# Mutants of a minibinder against a secreted protein

The target was a secreted protein, possibly represented by just one of its domains.

Target sequence: MWGDHMRKNRIARTAATALLGLGSIAAFAGTAQAEPIDYVRIELVELHCQKNSEGDHDEAYLKITDANGNAVKVWPGNGIKYQTMGTGYVRSMADGNGNAALVLGKEQARTLTLWDYDSIGGDDKLGATLVTGSEVGAETQWRSVEGSGGVYVIGYRVIDI

Starting binder sequence: NPEYEAFSPEDKAAFDAQRRAYEAQLRGEPPPRNVPPLPPDSPVFQLFLRERRRGRIRAFLNQ

Modelled complex:
């Protein structure tokens, strides 16, 4: 039993500039034009399987989910439903990088969720990580995700457009 | 690689296991057993990323 207070980072809760919501009201000053929005894009890099969820392989695919719960599959691309992943495998995710769902505002967030395809009975979640547009300019981020007995590392970065 | 040579025996074994697993994947072979997970912030994982990106994983086969 580790510390039961995962909330010790309370100060990070207030780092959100969501308090600036009143700024969107002020945006009507002077014009009827749409406000400029600083857009960024998630660049998918690599997927590492460190432990597949069961059996010898998983059938992995990646979805992105916006704040409204709208989910879109973003990897694999090119009409491929999934890629097989065994323990120790590394696959490029670059073929997913044409998807418009990877574009977001600098103040917005998306969830990347990794899934194990199952033709019957619904797919299993392998793990999820949050990505924010404010990560723009950072080097590639490597995020461990876990679920359904699997362990994976997702590599991505956020780039200016 | 001096960074690899400075690893502990355990870290060398973990790097070697990950390298062999990746090479098996490239050759279409079954995944090997007992490949330890590598924390993404560990020096072993980071060296593997750099060497794979540089195309130098095959160099570890001592061709």
């Amino acid at each position: 039993m580790w510390g039961d207070h995962m909330r010790k980072n309370r100060i990070a809760r207030t780092a959100a500039t969501a308090l600036l919501g009143l700024g969107s009201i002020a945006a009507f000053a002077g014009t009827a034009q749409a406000e400029p929005i600083d857009y960024v894009r998630i660049e998918l890099v690599e997927l590492h399987c460190q432990k597949n969820s069961e059996g010898d392989h998983d059938e992995a695919y990646l979805k992105i989910t916006d704040a409204n719960g709208n989910a879109v599959k973003v990897w694999p691309g090119n009409g491929i439903k999934y890629q097989t992943m065994g323990t120790g495998y590394v696959r490029s995710m670059a073929d997913g990088n044409g998807n418009a769902a990877l574009v977001l505002g600098k103040e917005q967030a998306r969830t990347l969720t990794l899934w194990d395809y199952d033709s019957i009975g619904g797919d299993d979640k392998l793990g999820a990580t949050l990505v924010t547009g404010s990560e723009v300019g950072a080097e590639t981020q490597w995020r461990s995700v876990e679920g359904s007995g699997g362990v994976y590392v997702i590599g991505y970065r956020v780039i200016d457009i | 690689n001096p960074e690899y040579e400075a690893f502990s025996p355990e870290d060398k074994a973990a790097f070697d296991a990950q390298r062999r697993a990746y090479e098996a994947q490239l050759r279409g072979e079954p995944p090997p057993r007992n490949v330890p997970p590598l924390p993404p912030d560990s020096p072993v994982f980071q060296l593997f990323l750099r060497e794979r990106r540089r195309g130098r994983i095959r160099a570890f086969l001592n061709q």

All structures were predicted, and each outcome came from comparing computed assessments of the interface, not from measurement.

## 1. P40->I

The starting binder served as the first working design. P40->I replaced a loop proline that rested against target W142, S144 and V153. The mutant ranked far lower and could not be placed reliably on the target. Proline's compact ring may have fitted this largely nonpolar patch while also restraining the loop.

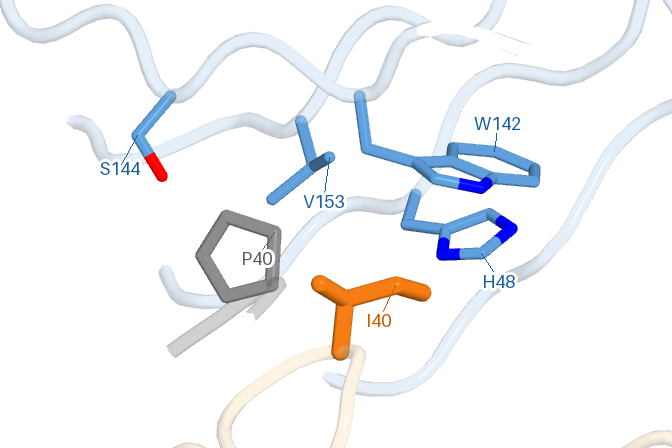
P40->I beside target H48, W142, S144 and V153, with the old side chain gray, the new one orange and target residues blue. Throughout, dashed lines are the polar contacts of just the one model drawn; some don't hold up in repeat predictions, and the text doesn't count them.

## 2. Y22->V + P40->Q

Y22->V + P40->Q changed a helix 2 tyrosine lying against target V90 and the proline that met target W142, S144 and V153. The pair was inferior by the score, and its binding position was uncertain. Valine's shorter reach or glutamine's polarity and flexibility could have been responsible, but their effects were not separated.

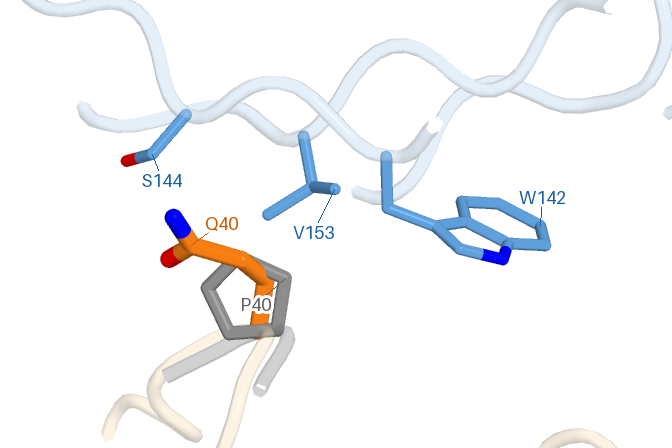
P40->Q with target W142, S144 and V153.

## 3. P31->I + F45->L

In P31->I + F45->L, the original loop proline touched target H57, G86 and Y89, and the helix 3 phenylalanine touched target H48, W142 and V153. This mutant ranked much lower, with no dependable arrangement of the complex. Both replacements were hydrophobic, suggesting that shape or rigidity mattered at one or both sites.

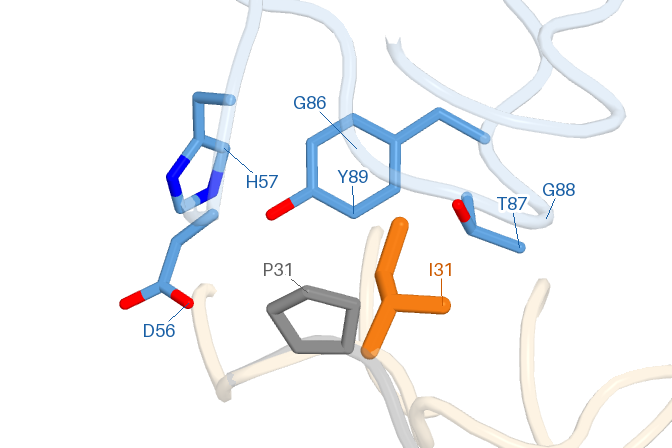
P31->I overlaid on the earlier design's pose, with target D56, H57, G86, T87, G88 and Y89.

## 4. F45->N

F45->N put a small polar amide in place of the ring that contacted target H48, W142 and V153. By the score it was far inferior, and the prediction did not settle on a bound position. Asparagine probably could not supply the broad nonpolar face suited to two aromatic side chains and a valine.

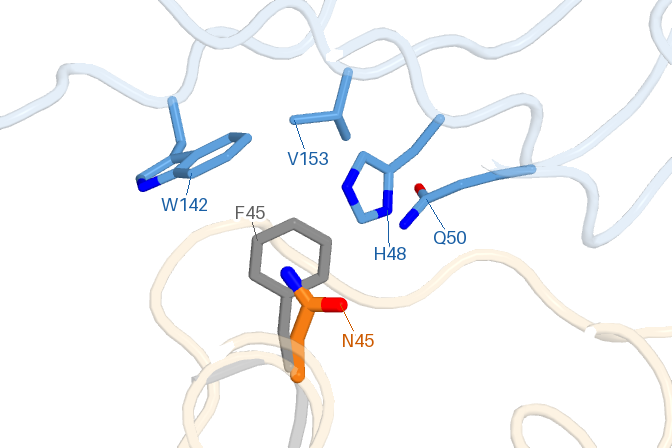
F45->N overlaid on the earlier design's pose, with target H48, Q50, W142 and V153.

## 5. Q25->A

Q25->A shortened a helix 2 glutamine that lay against target Y89 and hydrogen-bonded to the backbone of target V90. The mutant ranked far below the working design, and its contacts could not be assigned reliably. Alanine lacks both the length and the amide, so it likely gave up both interactions with this target strand.

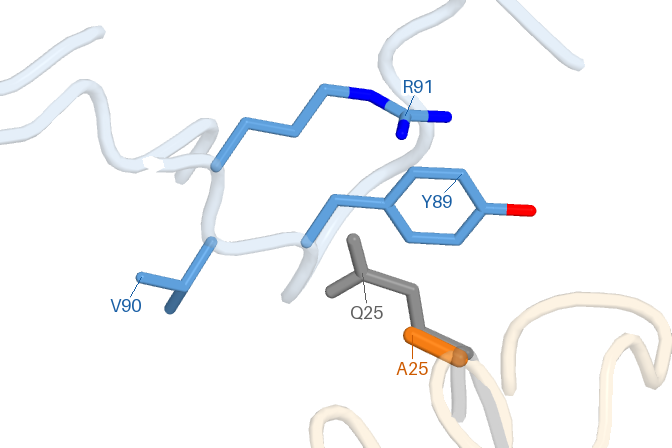
Q25->A overlaid on the earlier design's pose, with target Y89, V90 and R91.

## 6. F45->A

F45->A left only a methyl group where the binder's ring had met target H48, W142 and V153. The result was greatly inferior by the score, with no trustworthy placement. Since alanine adds no polar group, the loss of the ring was the simplest explanation shared with the asparagine mutant.

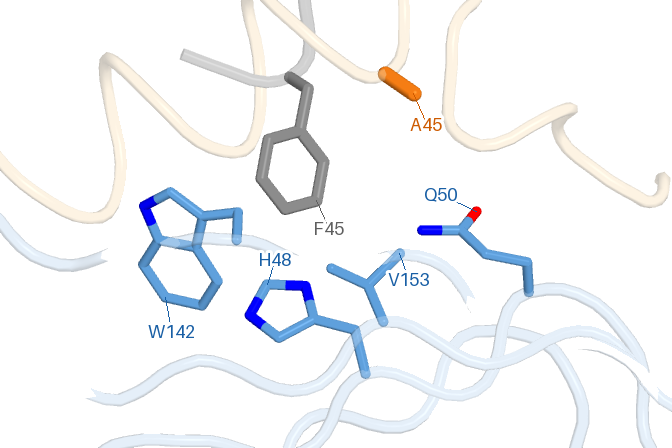
F45->A with target H48, Q50, W142 and V153.

## 7. E5->A + Q18->L

E5->A + Q18->L altered a helix 1 glutamate with no consistent target contact and a helix 2 glutamine that hydrogen-bonded to the backbone of target G88. Together they ranked far lower, leaving the binding mode unresolved. Leucine's side chain cannot form that bond, a plausible cause, although a contribution from E5->A could not be excluded.

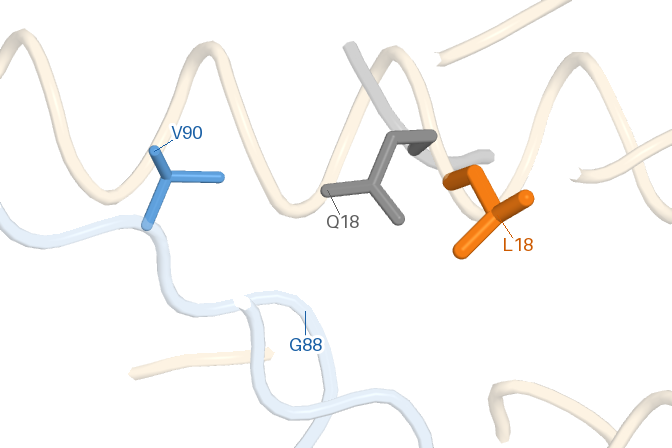
Q18->L with target G88 and V90.

## 8. Q25->Y

Q25->Y substituted an aromatic ring for the glutamine that engaged target Y89 and the backbone of target V90. It proved far inferior by the score, and no reliable complex emerged. Tyrosine can form hydrogen bonds, but its bulk and rigidity probably kept it from reproducing the geometry of the glutamine amide.

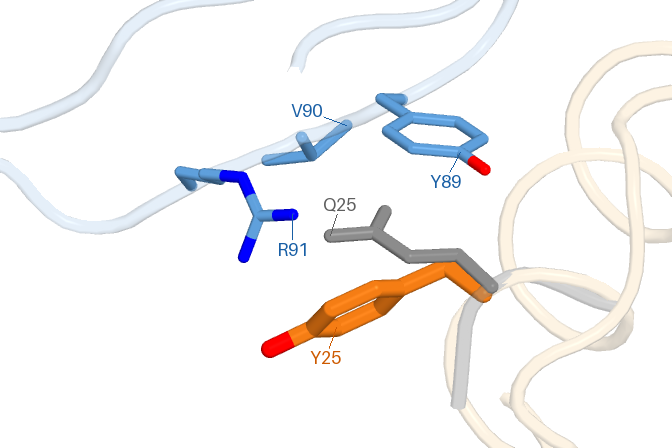
Q25->Y overlaid on the earlier design's pose, with target Y89, V90 and R91.

## 9. L38->V

L38->V changed a loop residue whose backbone hydrogen-bonded to target Q50. The mutant ranked higher and became the working design. Binder V38 kept the same bond, so the contacts did not explain the gain. Valine branches close to the backbone and may have favored an extended loop conformation suited to that bond.

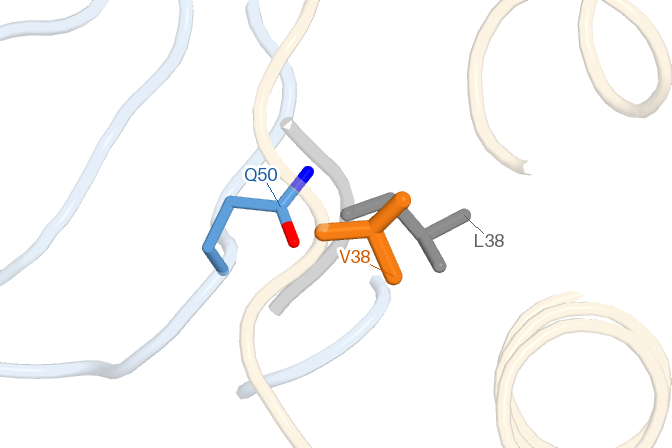
L38->V with target Q50.

## 10. P36->N + F45->S

P36->N + F45->S replaced a loop proline that only grazed target Q50 and the phenylalanine seated on target H48, W142 and V153. The combination ranked far lower and had no well-defined position on the target. The earlier single mutations of binder F45 made ring loss the likely cause, though P36->N was not tested alone.

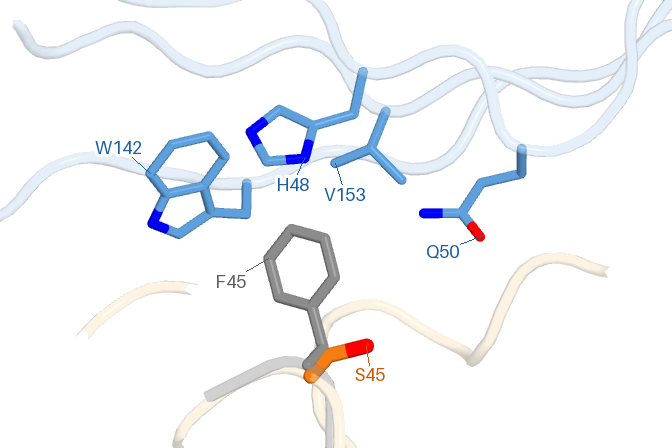
F45->S overlaid on the earlier design's pose, with target H48, Q50, W142 and V153.

## 11. P32->A

P32->A removed a loop proline in marginal contact with target T87. This mutant was superior by the score and was carried forward, together with L38->V. Binder A32 still only brushed target T87, leaving the gain unexplained by contacts. Releasing proline's backbone constraint may have let the loop sit more comfortably.

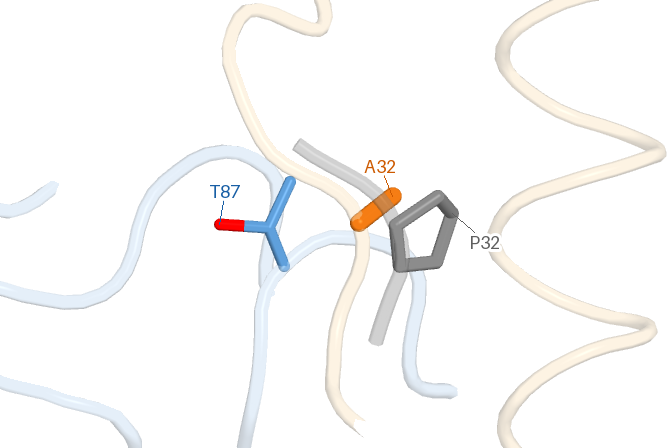
P32->A with target T87.

## 12. R52->D

R52->D reversed the charge of a helix 3 arginine that formed a salt bridge with target E46 and leaned on target V90. The mutant ranked much lower, and its placement was uncertain. Aspartate is short and negative, so it presumably lost the bridge and may also have repelled the target glutamate.

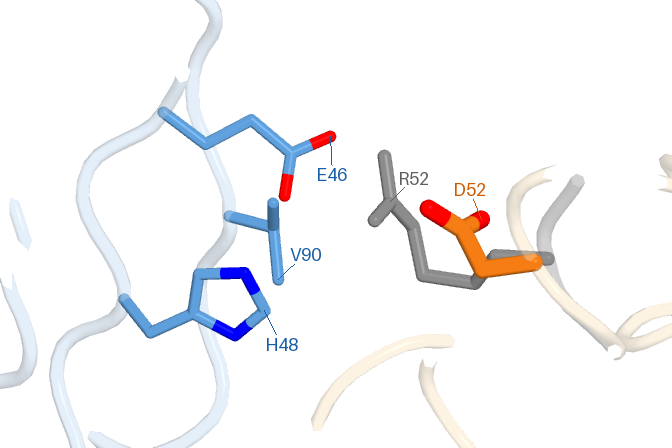
R52->D overlaid on the earlier design's pose, with target E46, H48 and V90.

## 13. L49->S

L49->S exchanged a helix 3 leucine on target W142 for a small polar residue. It was inferior by the score. Serine still touched target W142, and binder R53 gained packing and a salt bridge with target E46. However, binder P37, P40 and F48 lost contact with target V151, S144 and V90, respectively. Leucine's bulk may have supported the seating of the wider interface, for which the new salt bridge apparently did not compensate.

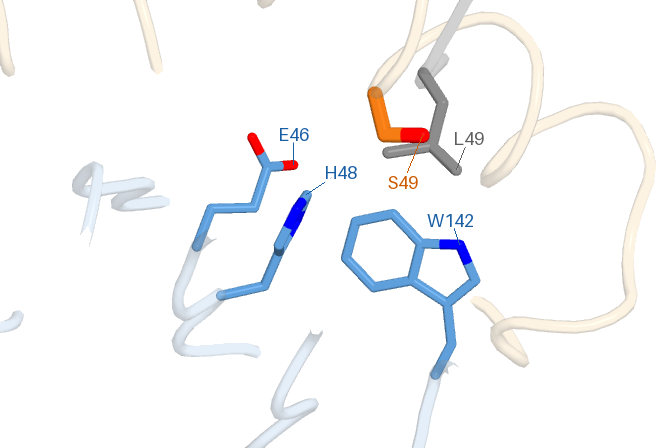
L49->S with target E46, H48 and W142.

## 14. Q25->I

Q25->I placed a branched hydrocarbon where glutamine had touched target Y89 and bonded to the backbone of target V90. The mutant ranked far lower, without a credible bound arrangement. Small, aromatic and aliphatic replacements had now all fared poorly, pointing to a need for the amide's hydrogen bond at the proper reach.

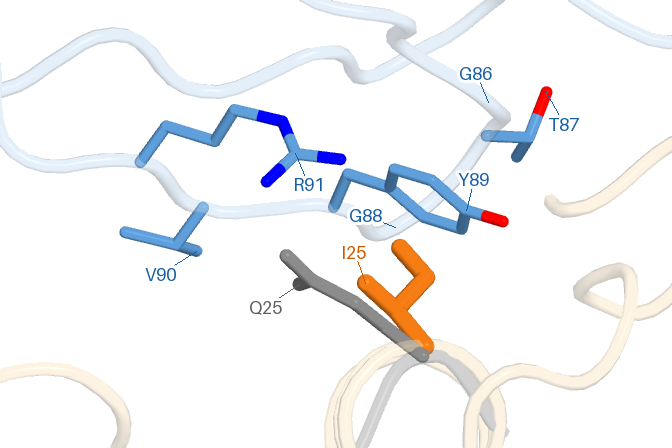
Q25->I overlaid on the earlier design's pose, with target G86, T87, G88, Y89, V90 and R91.

## 15. R52->K

R52->K swapped the arginine contacting target E46 and V90 for another positive residue. By the score the mutant was far inferior, and its interface could not be resolved. Charge alone therefore seemed insufficient. Arginine's greater length and flat guanidinium group, which can donate several hydrogen bonds, probably suited the target carboxylate better.

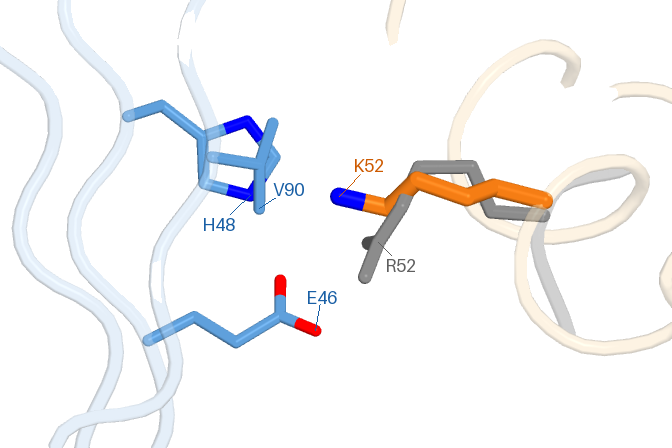
R52->K overlaid on the earlier design's pose, with target E46, H48 and V90.

## 16. Y22->Q + F45->N

Y22->Q + F45->N turned two aromatic residues into amides, the first having covered target V90 and the second target H48, W142 and V153. The pair ranked far below the working design and could not be positioned with confidence. F45->N had already caused a large drop alone, so the result revealed little about binder Y22.

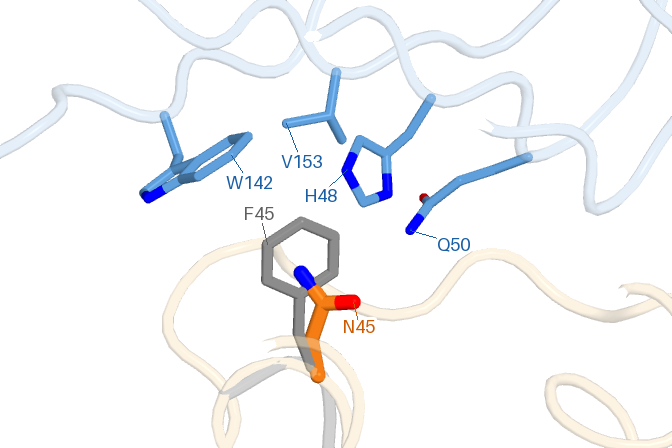
F45->N overlaid on the earlier design's pose, with target H48, Q50, W142 and V153.

## 17. A32->D

A32->D introduced a negative charge at the loop alanine that lightly touched target T87. The mutant ranked lower. Aspartate kept that faint contact, but binder V35 no longer rested on target T87. The carboxylate's preference for water may have shifted the loop, disturbing a neighboring contact without adding one of its own.

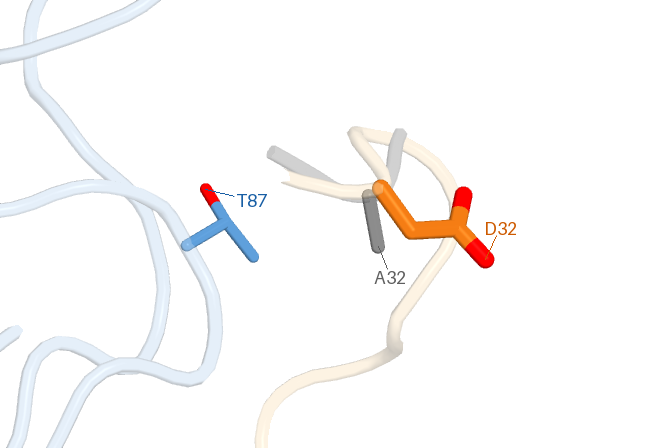
A32->D with target T87.

## 18. V35->G

V35->G removed the loop side chain that lay against target T87. The mutant was much inferior by the score. Glycine made no lasting target contact, and binder R52 lost its packing against target V90. Lost nonpolar surface and a more flexible loop probably both contributed, consistent with the drop when A32->D disrupted the same valine contact.

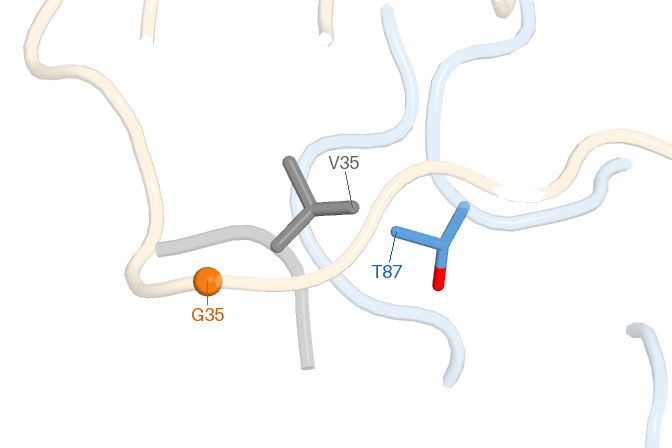
V35->G with target T87.

## 19. P36->V + L61->P

P36->V + L61->P changed two loop residues, neither in steady contact with the target in the working design. The mutant ranked higher, and both mutations were kept. Neither new residue made a stable contact, but the backbone of binder A32 gained a hydrogen bond to the backbone of target T87. Binder Q18 also regained the bond to the target G88 backbone seen in the starting design, while binder P40 and R52 lost their packing on target S144 and V90, respectively.

The benefit was probably indirect, through altered loop geometry, and could not be assigned to either mutation alone.

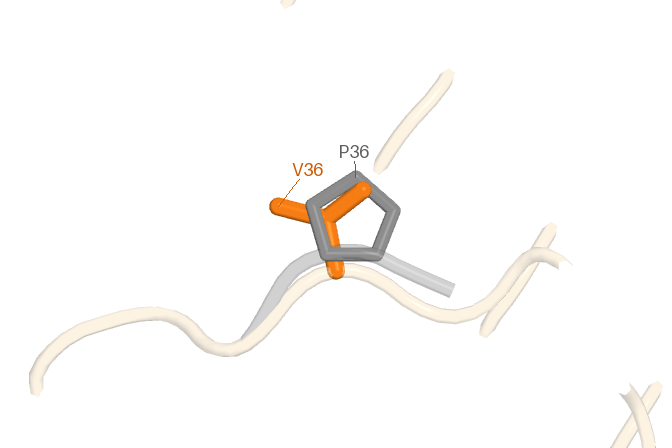
P36->V, with no target residue close enough to be drawn.

## The final design and the target's preferences

The best design overall carried P32->A + P36->V + L38->V + L61->P. It ranked far higher than the starting binder, and its interface was predicted with confidence.

Final binder sequence: NPEYEAFSPEDKAAFDAQRRAYEAQLRGEPPARNVVPVPPDSPVFQLFLRERRRGRIRAFPNQ

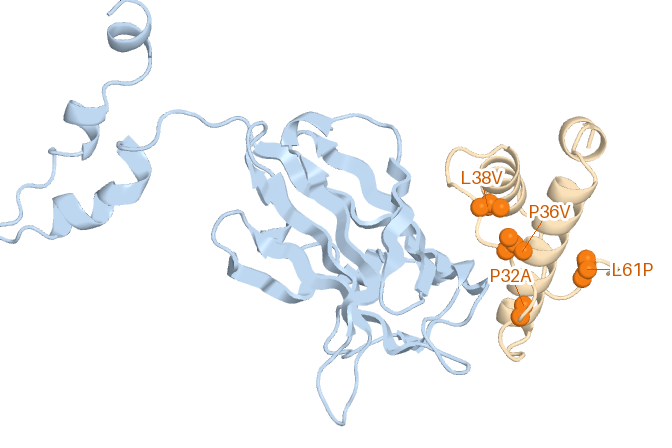
The whole final complex, with the target pale blue, the binder pale orange and side chains that differ from the start shown as orange spheres.

The predictions favored nonpolar cover over target H48, W142 and V153, supplied by an aromatic ring at binder F45, a compact proline at P40 and a bulky aliphatic side chain at L49. Toward target E46, they favored arginine specifically at binder position 52.

Along target residues G86 to V90, the predictions favored hydrogen bonds to the backbone combined with close packing. The clearest requirements were glutamine at binder position 25 and a side chain such as valine at 35. Binder Q18, Y22 and P31 also contacted this stretch but were changed only alongside other residues, while A21, P37 and F48 made untested contacts across the interface. Within the binder's central loop, alanine was preferred at 32 and valine at 38, whose backbone bonded to target Q50.

By these predictions, the binder changes to avoid were small or polar residues at 45, serine at 49, isoleucine at 40, loss of the amide at 25, lysine or aspartate at 52, glycine at 35 and aspartate at 32. The computed gains all came from loop positions whose side chains made little or no contact with the target, with the main contacting residues left in place.